Side-chain swaps in an antibody Fv against a Lachnospiraceae DUF4325 domain-containing protein

The target, a DUF4325 domain-containing protein: MEKINLLNFRSNGSKIFSGRDKGIDARKKLKLNELDSQEQKIEVIVPKDTWSINSSFFGGLFESSIINLKEDGFRKKYIFKFDDGAALSEELQHNIDEGIYESLKDI

The starting Fv: VH: QVQLQQSDAELVKPGASVKISCKASGYTFTDYIIHWVKQKPEQGLEWIGYIFPSEGDTKYNEKFKGKATLTADKSSSTAYMQLNSLTSEDSAVYFCKMEEVGYWGQGTTLTVSS VL: DIVMTQSQKFMSTSLGNRVSVTCKASQNVYKYVAWFQQKPGQSPKTLIYSASTRHSGVPDRFTGSGSGTDFTLTINNVQSEDLAEYFCQQDFRPPFTFGGGTKLEIK

Structure prediction before any mutation:
């Protein structure tokens, strides 16, 4: 299972993930286009002290993956966890669900 | 030198709205979250919400949704909190606070009096 | 919501003594607790963040300890200027709740 870590892509001095441009930059630096062409699952590490993942950042990072894999394919391939291996909080899981919805709602 | 300068005390009537300002200096305004906190003498401190000025991202305490609206003006390095439909329960001192380095504004006293 | 409980509303001590102010979280907040000092008629002042890291300019007689659910602010060699109210706050997850406060009086 491949692992990617989001720690370096939070907005400066904040505990939130924000900004479509920052999401797009993270996608490039994490090489998600290459990872999407591979069969292996991807573990996405979210820092434990994260307060929010905004849909604009999420879309910049994952919209292409969501469109190509469809919702079910994306959810099977991308596994989100905290850096200690724990499952995300309900609120952060809701942020992810909203990001997926926003990426698909106009298709 | 980091400073958060809040607007002057307000005396307003019930049902009115007020907009409290928090002008930042001595750091890059768009780099840090600004929190808003309410304090009543008997009830201690309550977190109202935050704004991230870079994108305008906000998060609210559910208790204050519909009561408070947080905005930021990047060109003036100023955060704002608007309080609507004021009642005597809104009478308090309101603080802005910078995330990460913990600087607080001096407070703005709001008095809602009939 | 995470409840932060300061069971001691009032404490009284003499100059030079050591005092400990306690704060208990209703669920695990890891190290994400801050301590504030508020003197009458003033805004709060940050003393400690991340449970044990002193904010710039805070005397080293103030120490913070704890993790998980139990947190302590210790004031060694209490000085007359330490007359204040002390609050804890969790900053792990919104809403970022405060303890009820502990007023320190100096005989």
């Amino acid at each position: 299972m491949e692992k990617i870590n989001l720690l370096n892509f939070r907005s400066n001095g904040s505990k939130i993930f924000s900004g479509r441009d920052k999401g797009i930059d993270a996608r490039k630096k994490l090489k998600l286009n290459e990872l999407d062409s591979q069969e292996q699952k991807i573990e996405v590490i979210v820092p434990k002290d994260t307060w929010s993942i905004n849909s604009s950042f999420f879309g910049g990072l994952f919209e292409s993956s969501i469109i190509n894999l469809k919702e079910d394919g994306f959810r099977k391939k991308y596994i989100f966890k905290f850096d200690d291996g724990a499952a995300l909080s309900e609120e952060l899981q809701h942020n992810i669900d909203e990001g997926i919805y926003e990426s698909l709602k106009d298709i | 030198q980091v400073q958060l300068q809040q607007s002057d005390a307000e005396l307003v009537k019930p049902g009115a709205s007020v907009k409290i300002s928090c002008k930042a200096s001595g750091y890059t305004f768009t780099d840090y979250i600004i929190h808003w906190v309410k304090q009543k003498p008997e009830q201690g401190l309550e977190w109202i919400g935050y704004i991230f000025p870079s994108e305008g991202d906000t998060k609210y305490n559910e208790k204050f949704k519909g009561k408070a609206t947080l905005t930021a003006d990047k060109s003036s390095s100023t955060a704002y909190m608007q309080l609507n439909s004021l009642t005597s329960e809104d009478s308090a001192v309101y603080f802005c606070k910078m995330e990460e380095v913990g600087y607080w504004g001096q407070g703005t006293t709001l008095t809602v009096s009939s | 919501d995470i409840v932060m409980t300061q069971s001691q509303k009032f404490m009284s001590t003499s100059l030079g003594n050591r005092v400990s102010v306690t704060c208990k979280a209703s669920q695990n907040v890891y190290k994400y607790v801050a301590w504030f000092q508020q003197k009458p008629g003033q805004s709060p002042k940050t003393l400690i963040y991340s449970a044990s890291t002193r904010h710039s300019g805070v005397p080293d007689r103030f120490t913070g300890s704890g993790s998980g659910t139990d947190f302590t602010l210790t004031i060694n060699n209490v000085q007359s200027e330490d007359l204040a109210e002390y609050f804890c706050q969790q900053d792990f997850r919104p809403p970022f709740t405060f303890g009820g406060g502990t007023k320190l009086e100096i005989k």

Binder residues carry the prefix VH or VL, and all others belong to the target. Numbering runs sequentially along each chain rather than following an antibody scheme.

The site consists mostly of loops. One stretch, from Ser11 to Gly19, faces VH. Another, from Lys48 to Asn54, meets both chains and sets Trp51 among VH Ile33, VH His35, VH Tyr50 and VL Phe96. Each design is compared with the baseline, the best sequence so far. Nothing here is assayed: all structures and effects on binding are model predictions.

Design 1, VH Ile33Val with VL Phe96Leu, brings essentially no predicted change from the baseline. VL Leu96 still rests against Trp51, while the shorter VH Val33 lets go of Ile16 and Trp51 and only grazes Ser14. New polar contacts, including a hydrogen bond from VH Glu55 to Ser56, may offset the lost packing. Neither swap is kept.

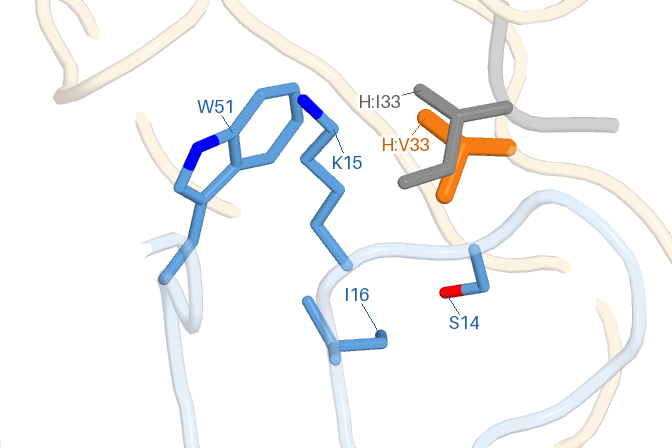
VH Ile33Val is shown with the old side chain gray, the new one orange, and target Ser14, Lys15, Ile16 and Trp51 blue. These views use one predicted model apiece and draw its polar contacts as dashes; the text goes by what most predictions agree on, which may be fewer bonds.

If VH Glu100Tyr and VL Tyr30Thr are applied in design 2, predicted binding drops sharply. VH Glu100 originally lies against Gly13 and VL Tyr30 against Lys48. The variant cannot be placed reliably on the target, so this design alone cannot show which swap does the harm.

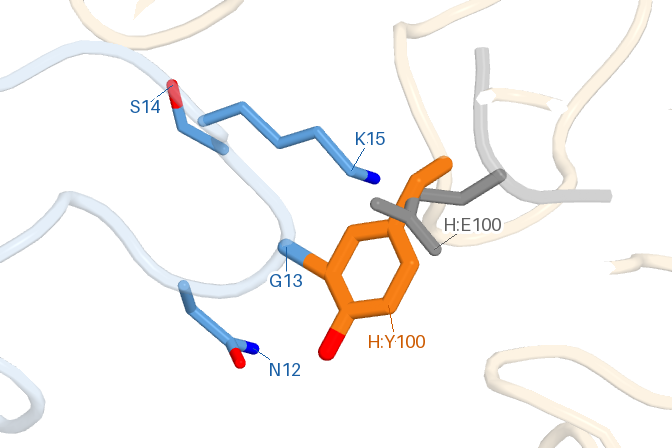
VH Glu100Tyr appears with target Asn12, Gly13, Ser14 and Lys15.

In design 3, VH Glu100Tyr alone makes for a far worse predicted binder. Again no trustworthy complex emerges, so this swap is enough for a large loss. A bulky ring may not fit beside Gly13, or the negative charge may matter near Lys15.

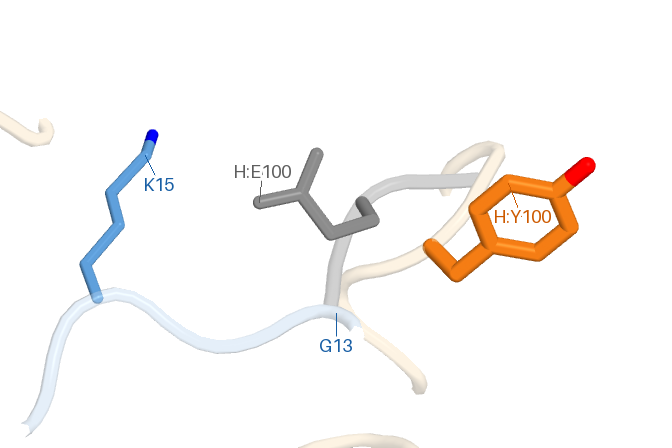
VH Glu100Tyr is overlaid on the baseline pose beside target Gly13 and Lys15.

Design 4 concerns VH Asp57Gly, and modelled binding worsens greatly. The aspartate touches Ile16 and hydrogen-bonds to Ser18 and Asn54. Glycine removes the carboxylate and makes the loop more flexible. Either could explain the loss, though the variant's placement is too uncertain to check.

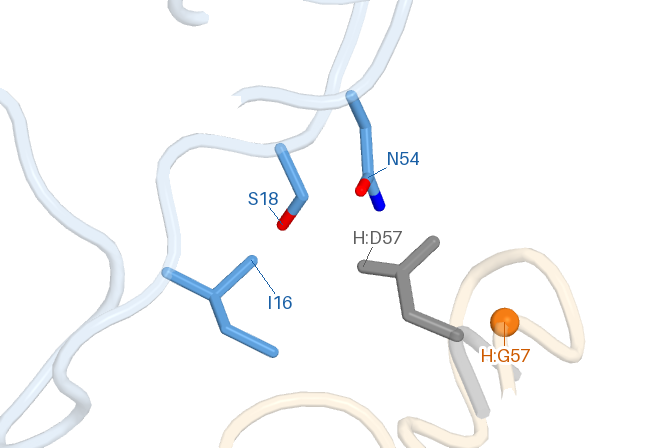
VH Asp57Gly is drawn with target Ile16, Ser18 and Asn54.

Design 5, VL Phe96Val, is a predicted improvement and becomes the baseline. Valine keeps a hydrophobic contact with Trp51 using less bulk. VH Ile33 leaves Trp51, VH Tyr32 moves from Gly13 to Asn12, VH Glu55 bonds to Ser56, and VL Asp91 settles against Lys15. The smaller side chain may let the target seat better, but similar contacts arise in design 1 without a gain, so they are an incomplete explanation.

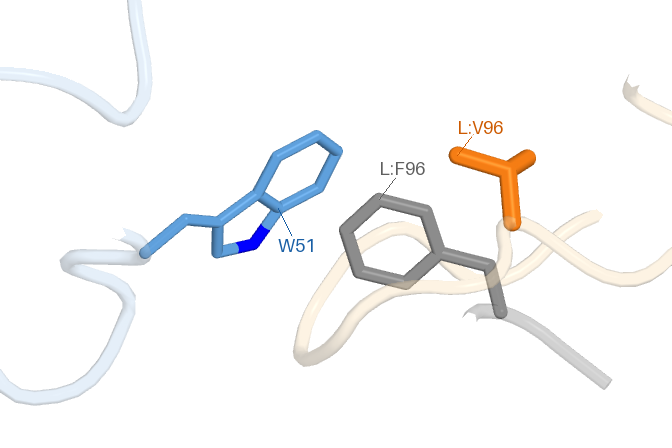
VL Phe96Val is shown beside target Trp51.

If VH Glu55Leu and VL Tyr32His are applied in design 6, binding is expected to fall steeply. In the baseline, VH Glu55 hydrogen-bonds to Asn54 and Ser56, and VL Tyr32 leans on Asp49. A leucine side chain cannot make those bonds, but with paired swaps and no dependable pose, the cause stays open.

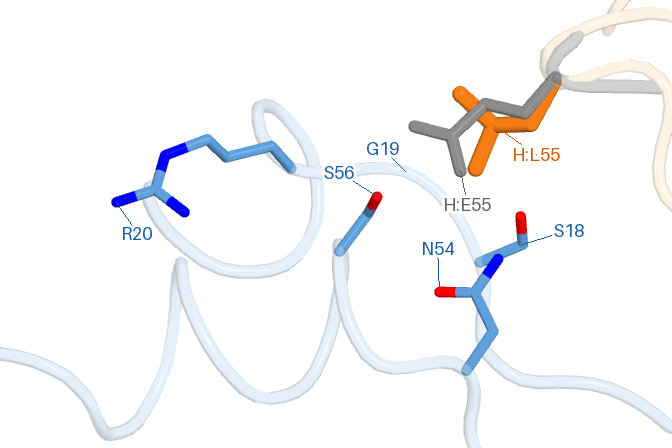
VH Glu55Leu is overlaid on the baseline pose near target Ser18, Gly19, Arg20, Asn54 and Ser56.

In design 7, VH Tyr32Trp and VL Phe92Asn make for a much poorer predicted binder. VH Tyr32 meets Asn12, while VL Phe92 covers Lys48 and Asp49 and bonds to Trp51 through its backbone. Crowding at the former or lost aromatic surface at the latter could be responsible, but the model finds no convincing arrangement to inspect.

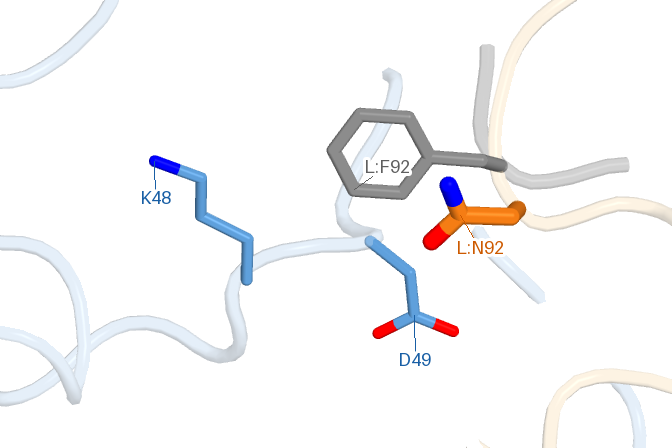
VL Phe92Asn appears with target Lys48 and Asp49.

Design 8 concerns VH Asp31Leu with VL Asp91Asn, and computed binding worsens. VH position 31 only skims the target either way. VL Asn91 keeps the backbone hydrogen bond to Trp51 and still touches Lys15, but a neutral amide cannot maintain the aspartate's salt bridge to that lysine. Lost charge pairing is the likelier cause, although it is not isolated.

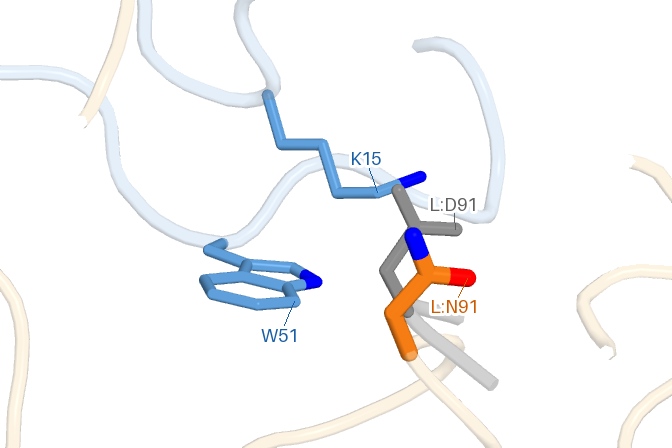
VL Asp91Asn is drawn with target Lys15 and Trp51.

Design 9, VH Phe52Leu with VH Ser54Asp, is a predicted improvement, and both swaps join the baseline. In this second VH binding loop, the leucine keeps contact with Ile16 but gives up Ser18. The aspartate brushes Gly19, where serine had no lasting contact. VH Glu55 gains a hydrogen bond to the Gly19 backbone, and VH Glu100 reaches Asn12. The benefit may come through these other residues, and neither swap can be credited alone.

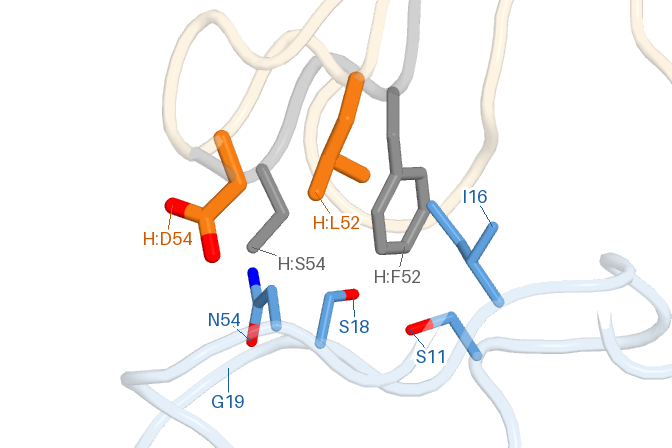
VH Phe52Leu and VH Ser54Asp are shown with target Ser11, Ile16, Ser18, Gly19 and Asn54.

If VL Tyr32His is applied alone in design 10, predicted binding goes down. Histidine keeps the contact with Asp49 and even adds a hydrogen bond to it. However, the contacts just gained by VH Glu55 and VH Glu100 disappear, and VL Arg93 sits close to the similarly charged Lys48. A local gain seems to be outweighed by costs elsewhere.

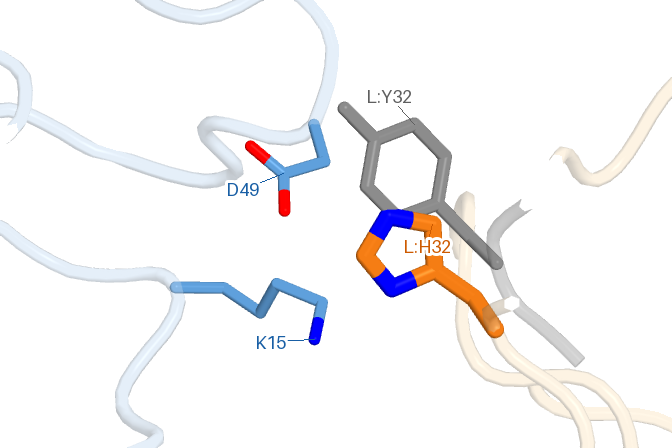
VL Tyr32His appears beside target Lys15 and Asp49.

In design 11, VH Asp54Glu and VL Asp91Leu make for a worse modelled binder. The longer VH Glu54 reaches Ser18 with a hydrogen bond. VL Leu91 loses the Lys15 salt bridge and the Trp51 contacts, leaving a backbone bond to Lys15. VH Glu100 now pairs with that lysine, apparently without making up the difference. As in design 8, this suggests a preference for an acid at VL position 91.

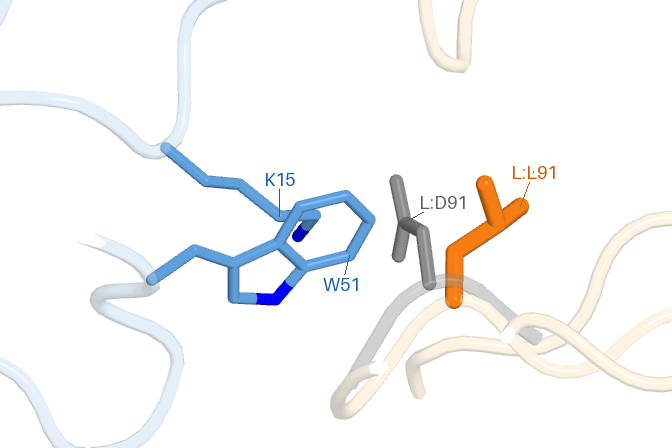
VL Asp91Leu is drawn with target Lys15 and Trp51.

Design 12 concerns VH Ile33Val with VL Tyr32Asn, and predicted binding weakens. The valine still meets Ile16, while the asparagine retains Asp49 and bonds to Lys15. Other contacts form too, but the bonds from VH Glu55 to Gly19 and VH Asp57 to Asn54 break. As in design 10, replacing the tyrosine may disturb the wider fit.

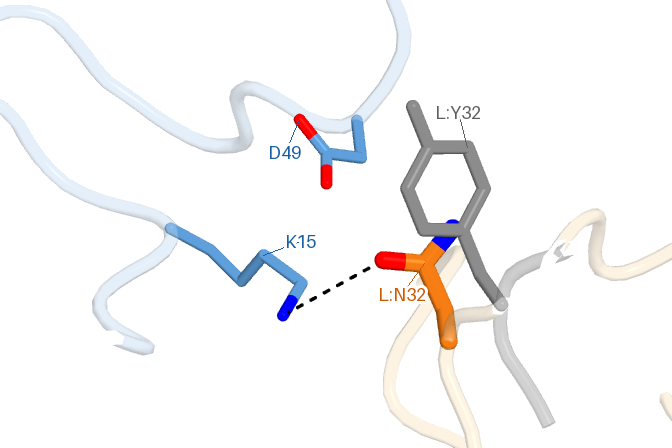
VL Tyr32Asn is shown with target Lys15 and Asp49.

Design 13, VH Glu55Gly, is a large predicted regression from the baseline. The glutamate's hydrogen bonds to Asn54, Ser56 and the Gly19 backbone all vanish, and VH Asp57 also releases Asn54. This single swap suggests that the carboxylate anchors the binder by bridging separate stretches of the target.

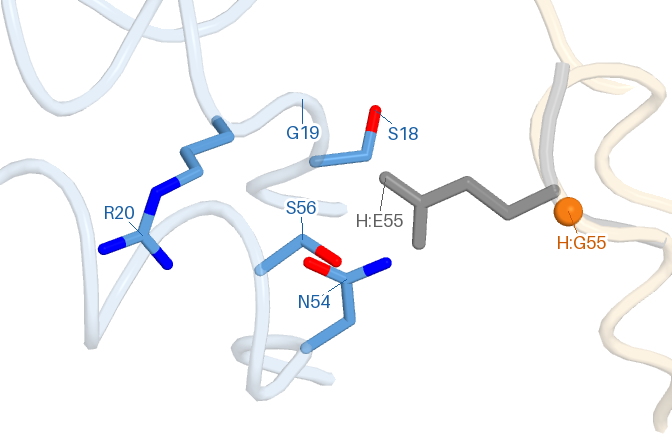
VH Glu55Gly appears with target Ser18, Gly19, Arg20, Asn54 and Ser56.

If VL Tyr30Glu and VL Phe92Asp are applied in design 14, computed binding falls a long way. Both original rings lie against Lys48, and the variant has no credible pose. Acids might seem good partners for a lysine, but they sacrifice broad packing surfaces and may be repelled by nearby Asp49 and Asp84.

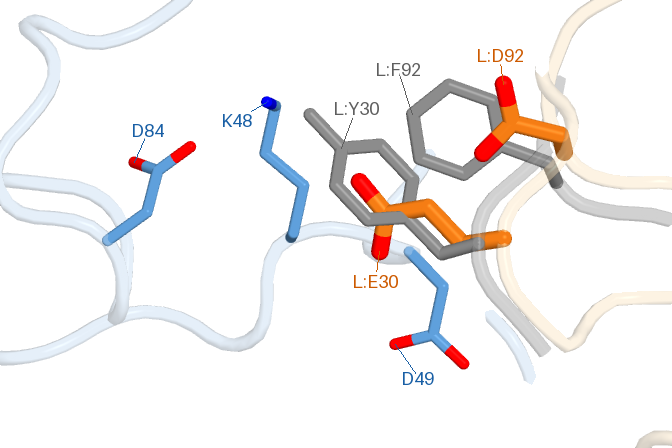
VL Phe92Asp and VL Tyr30Glu are drawn with target Lys48, Asp49 and Asp84.

In design 15, VH Leu52Ile and VL Phe92Tyr make for a far weaker predicted binder. The isoleucine still touches Ile16. The tyrosine keeps the backbone bond to Trp51 but leaves Lys48 and Asp49. The binder moves on the target, and VH Glu55 and VH Asp57 both lose their bonds to Asn54. Either the added hydroxyl or the altered branching could drive that movement.

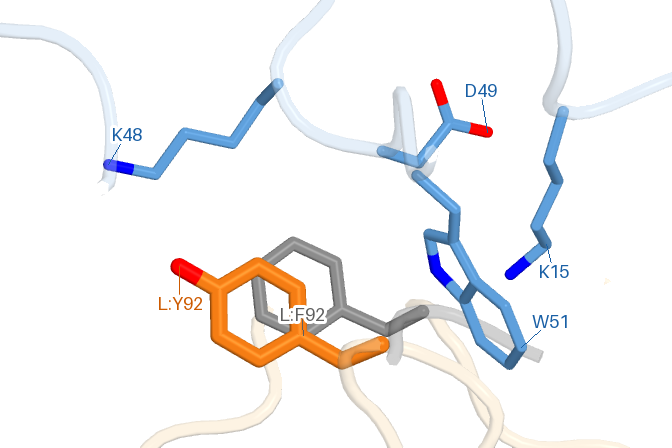
VL Phe92Tyr is shown with target Lys15, Lys48, Asp49 and Trp51.

The best overall is design 9, carrying VH Phe52Leu, VH Ser54Asp and VL Phe96Val. It is predicted to bind far better than the start, with moderate confidence in its modelled interface.

Its sequence: VH: QVQLQQSDAELVKPGASVKISCKASGYTFTDYIIHWVKQKPEQGLEWIGYILPDEGDTKYNEKFKGKATLTADKSSSTAYMQLNSLTSEDSAVYFCKMEEVGYWGQGTTLTVSS VL: DIVMTQSQKFMSTSLGNRVSVTCKASQNVYKYVAWFQQKPGQSPKTLIYSASTRHSGVPDRFTGSGSGTDFTLTINNVQSEDLAEYFCQQDFRPPVTFGGGTKLEIK

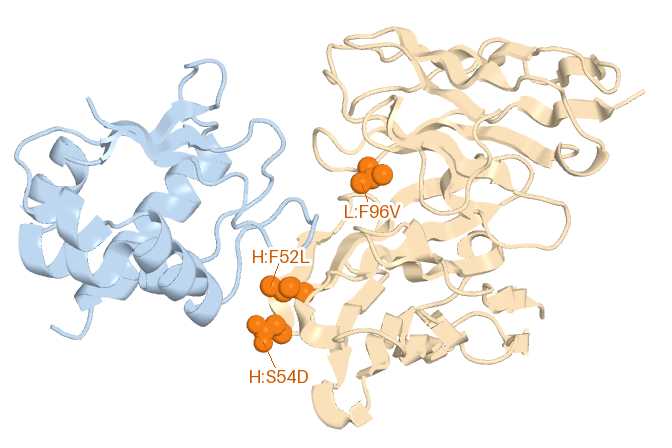
The final complex has the target in pale blue, the binder in pale orange, and the side chains changed from the start as orange spheres.

For this target, the predictions favor a mostly hydrophobic cradle for Trp51, built from VH His35, VH Tyr50, VL Pro94 and a compact VL Val96. Ile16 is covered by VH Ile33, VH Tyr50 and VH Leu52, the leucine being favored together with VH Asp54. The polar interface calls for acids: VH Glu55 for Gly19, Asn54 and Ser56, VH Asp57 for Asn54, VH Glu100 beside Gly13, and probably VL Asp91 for Lys15. VH Lys59 pairs with target Glu91 but is never varied.

Along Lys48 and Asp49, the predictions favor keeping the aromatic VL Tyr30, VL Tyr32 and VL Phe92, though only VL Tyr32 is tested alone. They argue against stripping the anchoring acids, putting a large ring at VH position 100, or trading these VL rings for small polar or acidic side chains, even when the trade adds a hydrogen bond.